# Antibody substitutions at the surface of an XRE-family helix-turn-helix domain

The target was the XRE-family HTH domain of a DNA-binding transcriptional regulator from Cyclobacteriaceae.

Target sequence: MNSKEQFGNKLTELRKGRNLTQVQLAERSGLDRPYISGIEQGKRNVSLEVIAKLAQALEIEIKTFFEE

Starting antibody Fv, numbered sequentially along each chain: VH: EVQLVESGPALVKPTQTLTLTCSFSGFSLSDDITTFSWIRQPPGKALEWLALIMGSSTFKYITYSSSLKTRLTISKDTSKSQVVLTMTNMDPVDTATYYCARIEAEPDGSSDAIKLWGRGTLVTVSS VL: QPVLTQPPSASGTPGQRVTISCSGSSSNIGSYDVSWYQQVPGTAPKLLIYGNDERPSGVPDRFSGSKSATSASLAISGLQSEDEADYYCAAVQIGPKILFVFGGGTKLTVL

Co-folded model of the target and the binder:
């Protein structure tokens, strides 16, 4: 199951590229910080709703999570 | 028991606007974060996904079939427990059974699927 | 042409194993989980497989799903006459926004 780790690593990269802490991303996405930490550690799969919330909070297109 | 019931006209004339309502029951107003979709199926043909709406009063995400997006509008009214689909400029090729559906994910998240289908409502487009 | 490609038909005799393929791309089956739906003629579809290979309660274990790279497969072992139905795969199409997509469907005939 490398897909959870791949998404989590990409989320960390994109968040840090926007100079956001996990707390700030939680505030912008309406998710809680421990949940975001679990995603970034590769411990959680993400639903379509969570993917949409994160993309909107980061101001990116959905496909950006799945690009190199 | 959670139920989805589609309602709307059985017959529509070409060029008219179709409005379909999906009424849901068996859950409270606090369930407004539920994800809903519309799917259609022309007689004897394949399922075609039309639209999806997800989110709550503080977050809303809407997507449409690429080929039909200029003709479709989806909305959710949690106070009425309804999801509404509007499709403009109806044509005989739009004759189909229209299904309301609820999309759910398992607790681990990545398993989004249509777990509950309405019974469907046939819409015939004819003069 | 549907984004997900299924054979238009399949057939088998009672007791056989039948497989139905669903071919996609890295931007759909390769990126997100696949689900399968059974539709008996004249009825609404019902969920048969979610999460590539998980069965909801009430679906017999002779139905199984799998996924490899950009393709998915539904297998029906111990084929029975009531399995005669249309079968659809579905996936998420990743792009600027989230889209849901169905395969073209496979009509399974039990001979």

All structures and binding effects described here came from computation, not measurement.

## CDR-H1 and the target helix

The first variant, heavy-chain D32E/T34R, ranked better than the starting design. Neither position held a steady contact with the target before or after, but the pose shifted. Heavy-chain I33 settled against target A52 and K53, and heavy-chain T35 against target L48, while heavy-chain M54, F59 and Y61 let go of target E49, K53 and A52, respectively. The benefit was presumably indirect, through the way the loop sat. This variant became the parent sequence.

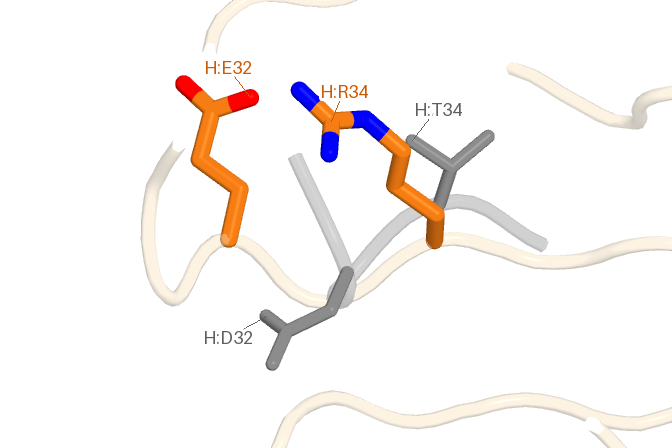
Heavy-chain D32E/T34R, with old side chains in gray and new ones in orange; target residues, blue in close-ups, are too distant to appear here. Dashes in these pictures mark polar contacts in a single prediction; the text counts only contacts that most of the models share.

## The light-chain loops and target F66

Light-chain G95N/P96F was predicted to be strongly deleterious. In the parent sequence, light-chain P96 rested on target F66, and G95 beside it grazed target I62 and F66. Both replacements only brushed F66, and light-chain I94 came off target L48. Glycine and proline have unusual backbone preferences, so replacing both may have distorted the CDR-L3 turn.

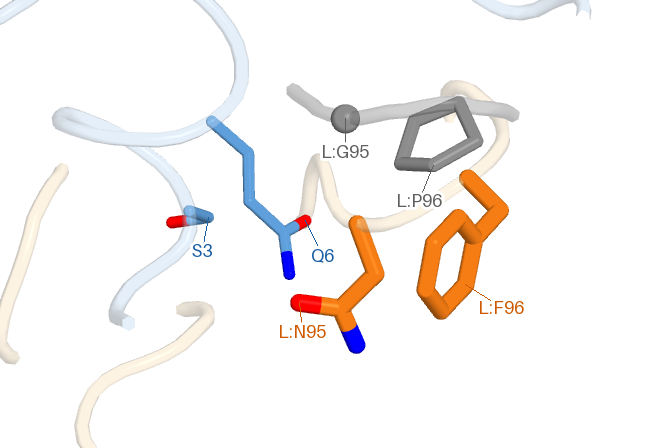
Light-chain G95N/P96F with target S3 and Q6.

Light-chain S31G/P96G ranked worse than the parent sequence. The serine had hydrogen-bonded to target S3 and, through its backbone, to target N45, whereas glycine made no lasting contact. The other glycine kept little of the proline's packing against target F66. Two new glycines probably cost rigidity as well as contact surface.

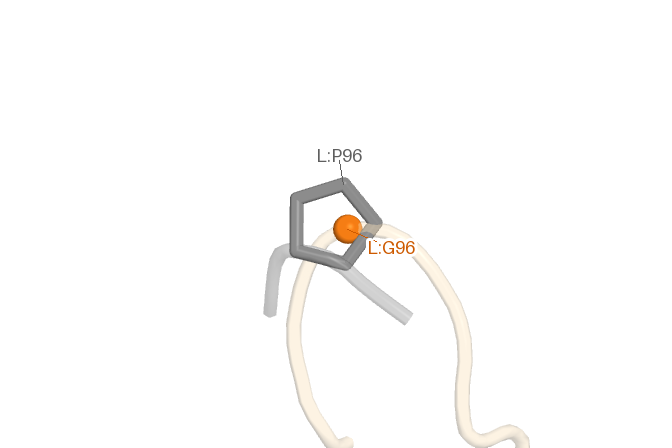
Light-chain P96G, with no target residue near enough to draw.

## Around target N45 and I62

Pairing heavy-chain S110G with light-chain Y32S was predicted to destabilize the complex greatly. Heavy-chain S110 had lain against target N45 and V46, and light-chain Y32 against the same asparagine. The glycine only skimmed the target, and the new serine found no steady partner. Trimming both side chains apparently left this target loop poorly supported.

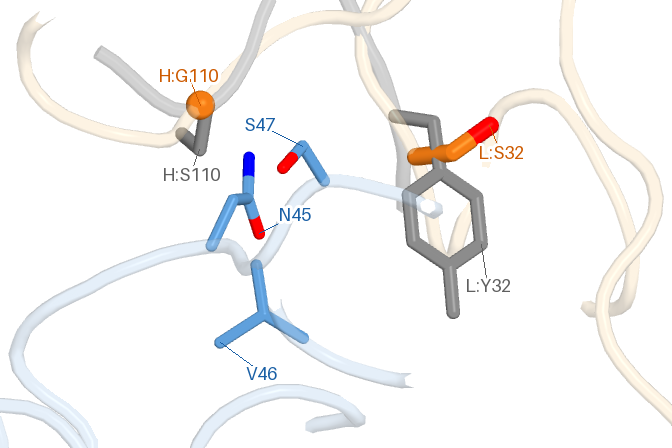
Heavy-chain S110G and light-chain Y32S beside target N45, V46 and S47.

Heavy-chain Y61I with light-chain Y32S ranked far worse. The isoleucine preserved the tyrosine's contact with target I62 and added target A52, but light-chain S32 hardly reached target N45, and heavy-chain F59 lost I62. New hydrogen bonds from the CDR-H3 backbone to target Y35 and S47 evidently did not compensate for removing two aromatic rings.

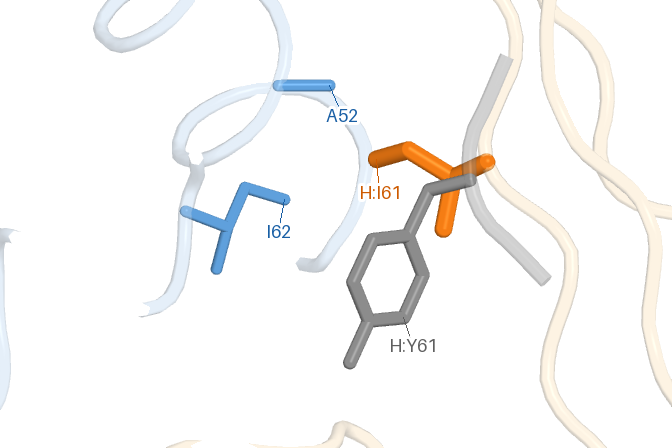
Heavy-chain Y61I with target A52 and I62.

The heavy-chain Y61L/S110D variant was predicted to be highly deleterious. Leucine still met target I62, while the aspartate hovered at the edge of target R44, N45 and V46, giving up the serine's packing without forming a salt bridge. Either an unpaired charge or the missing ring could have been responsible.

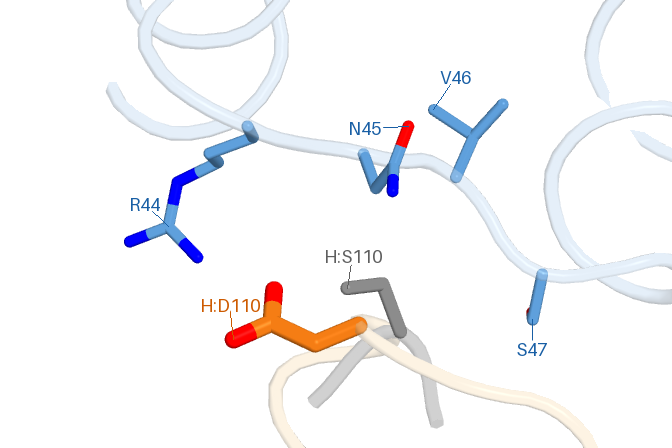
Heavy-chain S110D near target R44, N45, V46 and S47.

Light-chain S31Q/P96Q was predicted to destabilize the complex. Light-chain Q31 exchanged the serine's hydrogen bonds for packing against target F66. Light-chain Q96 left that phenylalanine for target E61 and made a backbone hydrogen bond with target I62. These new contacts seemed to be worth less than the serine's bonds and the proline's constraint.

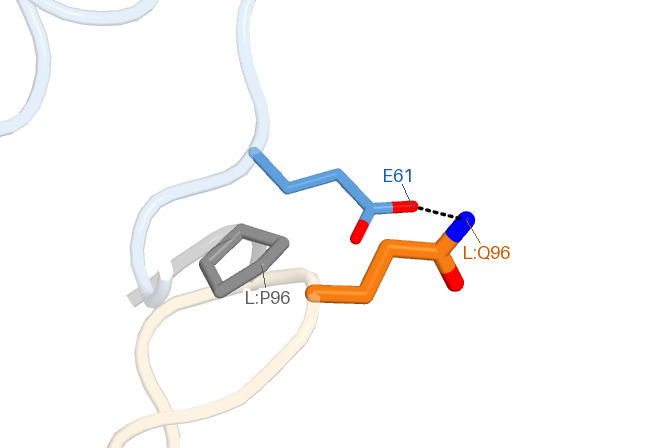
Light-chain P96Q next to target E61.

## The hydrophobic face around target L48 and A52

Heavy-chain F59P/I103Q ranked far below the parent sequence. Heavy-chain F59 had spanned target A52, Q56 and I62, and heavy-chain I103 had lightly touched target L48. The variant could not be placed on the target reliably, so there were no new contacts to interpret. A proline in CDR-H2 or a polar group at the base of CDR-H3 could plausibly have disturbed loop structure.

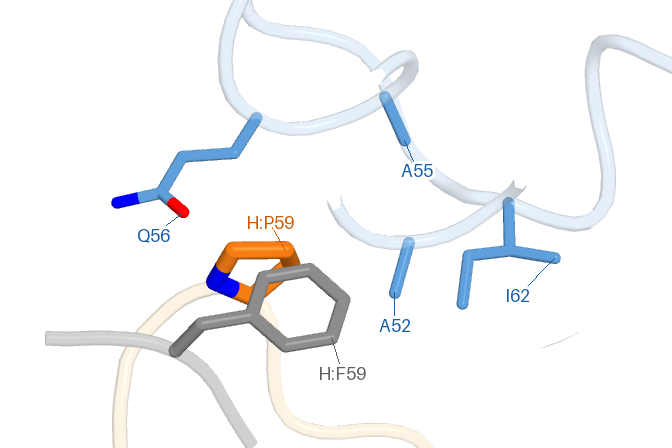
Heavy-chain F59P with target A52, A55, Q56 and I62.

Combining heavy-chain T35I with light-chain Y32S was predicted to be deleterious. Isoleucine leaned on target L48 as threonine had, gaining no new partner, and light-chain S32 again made only glancing contact with target N45. Y32S had now fared badly alongside three different substitutions, which suggested that the tyrosine mattered, although it was never changed alone.

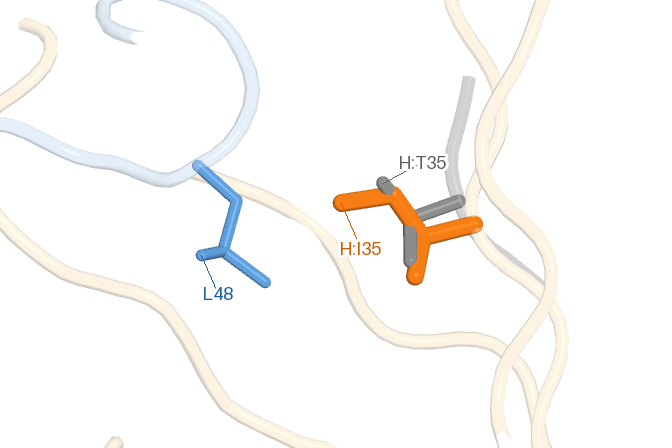
Heavy-chain T35I against target L48.

Heavy-chain F59L with light-chain I94T ranked worse. Leucine retained target Q56 but lost the ring's contacts with target A52 and I62. Threonine retained target F66 but lost target L48. Heavy-chain M54 moved from target A52 onto I62, yet the two smaller side chains probably covered this nonpolar face less well.

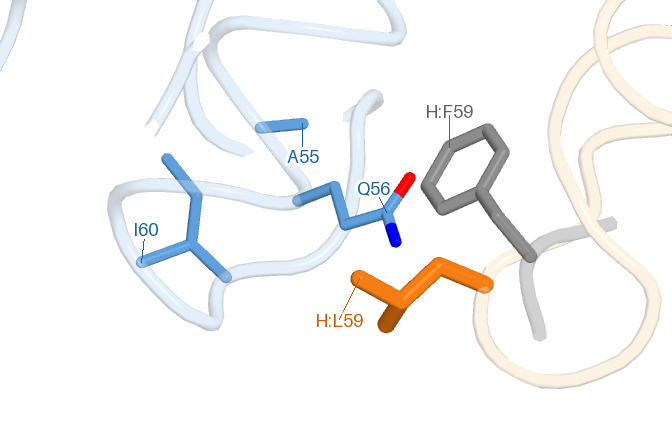
Heavy-chain F59L with target A55, Q56 and I60.

Heavy-chain T58Q with light-chain G95F was predicted to be neutral, and the parent sequence was kept. The glutamine lost the threonine's hydrogen bond to target Q56, while the phenylalanine gained packing against target Q6 and F66. Heavy-chain M54 and F59 also changed partners. Gains and losses may have cancelled, and light-chain position 95 could evidently accept bulk in this setting.

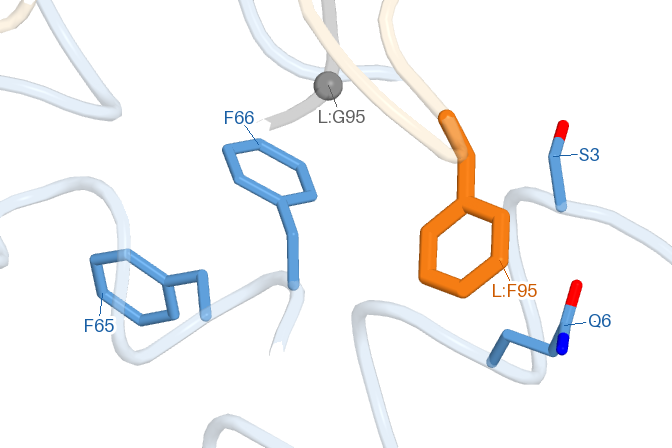
Light-chain G95F among target S3, Q6, F65 and F66.

A large destabilization was predicted for heavy-chain Y61W with light-chain P96N. Tryptophan stayed on target I62, but asparagine made only marginal contact with target F66, where proline had packed. Light-chain I94 and I98 also lost target L48 and I62, respectively. Those losses suggested a loosened CDR-L3, though the larger heavy-chain ring may have contributed.

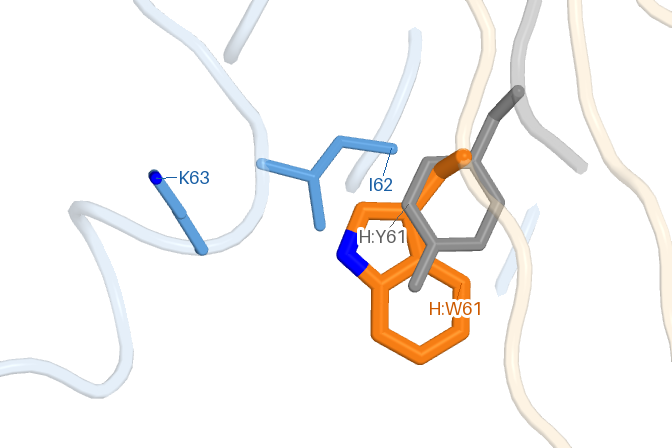
Heavy-chain Y61W beside target I62 and K63.

Light-chain G95M/P96V ranked far worse. The pose shifted, and both positions left target F66 to graze target K63. Light-chain I94 gained target I62, but heavy-chain I33 lost target A52. Since a bulky residue at light-chain position 95 had been tolerated with the proline intact, losing the proline was the likelier cause.

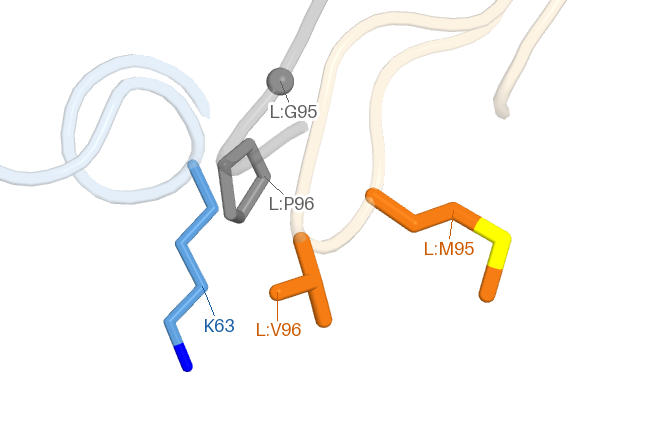
Light-chain G95M/P96V with target K63.

## CDR-H3 and the target's polar loop

Heavy-chain F59A/D112R was predicted to be severely deleterious. Alanine gave up the ring's packing against target A52, Q56 and I62. The aspartate had lain against target S47 and L48 and hydrogen-bonded to the L48 backbone at the start of a helix, where exposed amide groups generally suit a carboxylate. Arginine bonded instead to target N45 and the V46 backbone. The pose shifted, and a new salt bridge from heavy-chain R34 to target E49 did not rescue it.

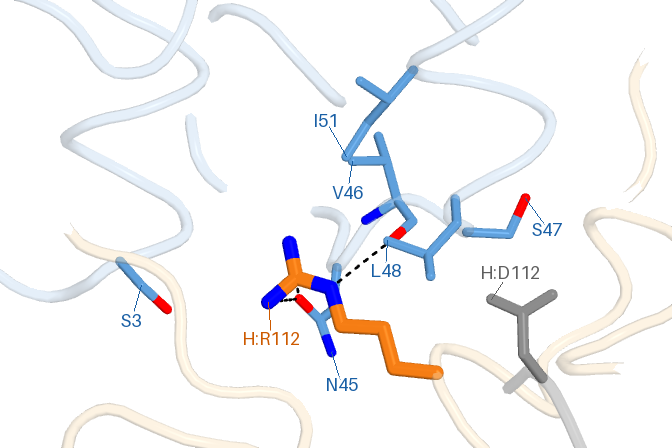
Heavy-chain D112R with target N45, V46, S47 and L48.

Heavy-chain G109S/S110D was predicted to stabilize the complex and became the new parent sequence. Heavy-chain S109 only brushed target N45, much as the glycine had brushed target Y35 and S47. Heavy-chain D110 kept the old serine's packing on N45 and added a hydrogen bond to target Y35 and a salt bridge to target R44. The same aspartate had made neither bond alongside heavy-chain Y61L, so its value probably depended on context: the neighboring serine may have positioned it, or retaining Y61 may have mattered.

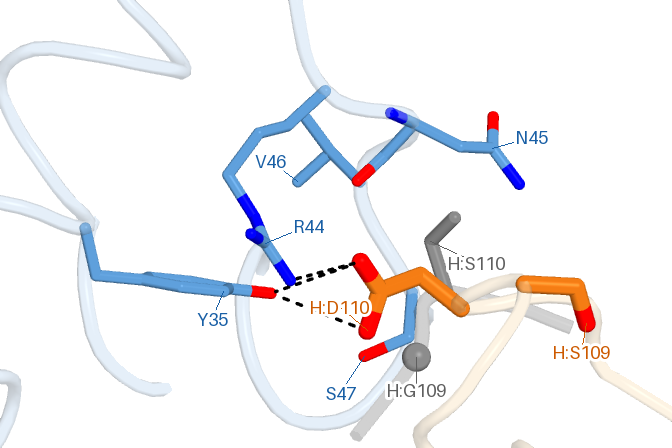
Heavy-chain G109S/S110D facing target Y35, R44, N45, V46 and S47.

## CDR-H2 and its neighboring loops

Heavy-chain M54I with light-chain G95S ranked better, and both substitutions were carried into the parent sequence. Isoleucine kept the methionine's contact with target L48 but not with target A52, and heavy-chain F59 extended onto target A55. Light-chain S95 packed against target F66, which glycine had only grazed, taking over that contact from light-chain P96. Light-chain Y32 gained target S3. Either a less flexible side chain on L48 or a closer fit at F66 could explain the improvement.

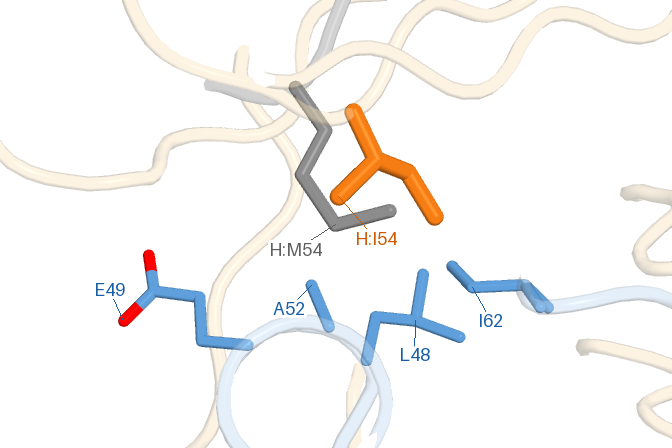
Heavy-chain M54I with target L48, E49, A52 and I62.

Heavy-chain I33Y/T58V was predicted to be deleterious relative to that parent sequence. The tyrosine kept target A52 and K53, lost target E49 and gained a hydrogen bond to target Q56. The valine, like the threonine by this stage, scarcely met the target. Elsewhere, heavy-chain F59 lost target I62, and backbone hydrogen bonds from heavy-chain S109 to target N45 and from light-chain S31 to target S3 disappeared. The local gain may have come at the expense of the wider fit.

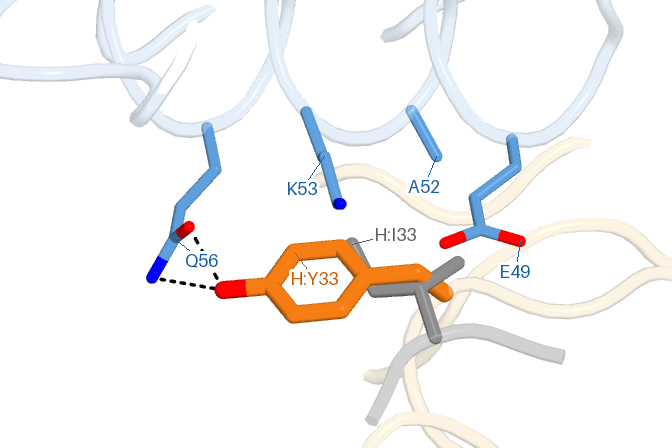
Heavy-chain I33Y along target E49, A52, K53 and Q56.

## The interface as a whole

The best design combined heavy-chain D32E/T34R/M54I/G109S/S110D with light-chain G95S. It ranked far better than the start, and its interface was predicted with confidence.

Final sequence: VH: EVQLVESGPALVKPTQTLTLTCSFSGFSLSDEIRTFSWIRQPPGKALEWLALIIGSSTFKYITYSSSLKTRLTISKDTSKSQVVLTMTNMDPVDTATYYCARIEAEPDSDSDAIKLWGRGTLVTVSS VL: QPVLTQPPSASGTPGQRVTISCSGSSSNIGSYDVSWYQQVPGTAPKLLIYGNDERPSGVPDRFSGSKSATSASLAISGLQSEDEADYYCAAVQISPKILFVFGGGTKLTVL

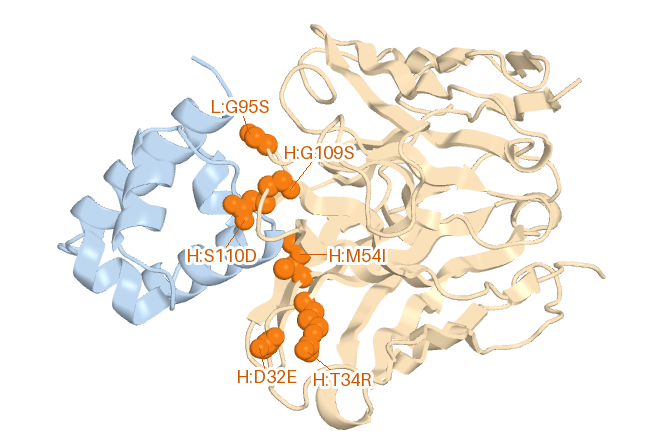
The final complex, with the target in pale blue, the antibody in pale orange and side chains that differ from the start as orange spheres.

The predictions favored broad nonpolar coverage of target L48, I51, A52, I62 and F66. Heavy-chain I54 and light-chain V92 and I98 surrounded L48, light-chain I94 bridged I51 and F66, and heavy-chain I33 lay along the helix at A52. Heavy-chain F59 and Y61 supplied aromatic rings against I62, and a small serine at light-chain position 95 was enough to reach F66.

On the polar side, they favored aspartates at heavy-chain positions 110 and 112, hydrogen-bonded to target Y35 and the target L48 backbone, respectively. The salt bridge to target R44 was not among the final contacts. Light-chain S31 and Y32 met target S3, while light-chain D33 and the backbone of heavy-chain S109 bonded to target N45. Heavy-chain E32/R34 and light-chain P96 appeared to help through loop shape or pose.

The predictions argued against replacing heavy-chain F59 or Y61, or light-chain S31, Y32 or P96, since every such variant ranked worse. Reversing the charge of heavy-chain D112, enlarging heavy-chain I33 and making light-chain I94 polar each looked unfavorable in a single variant. Because all substitutions came in pairs, these preferences for individual positions remained inferences.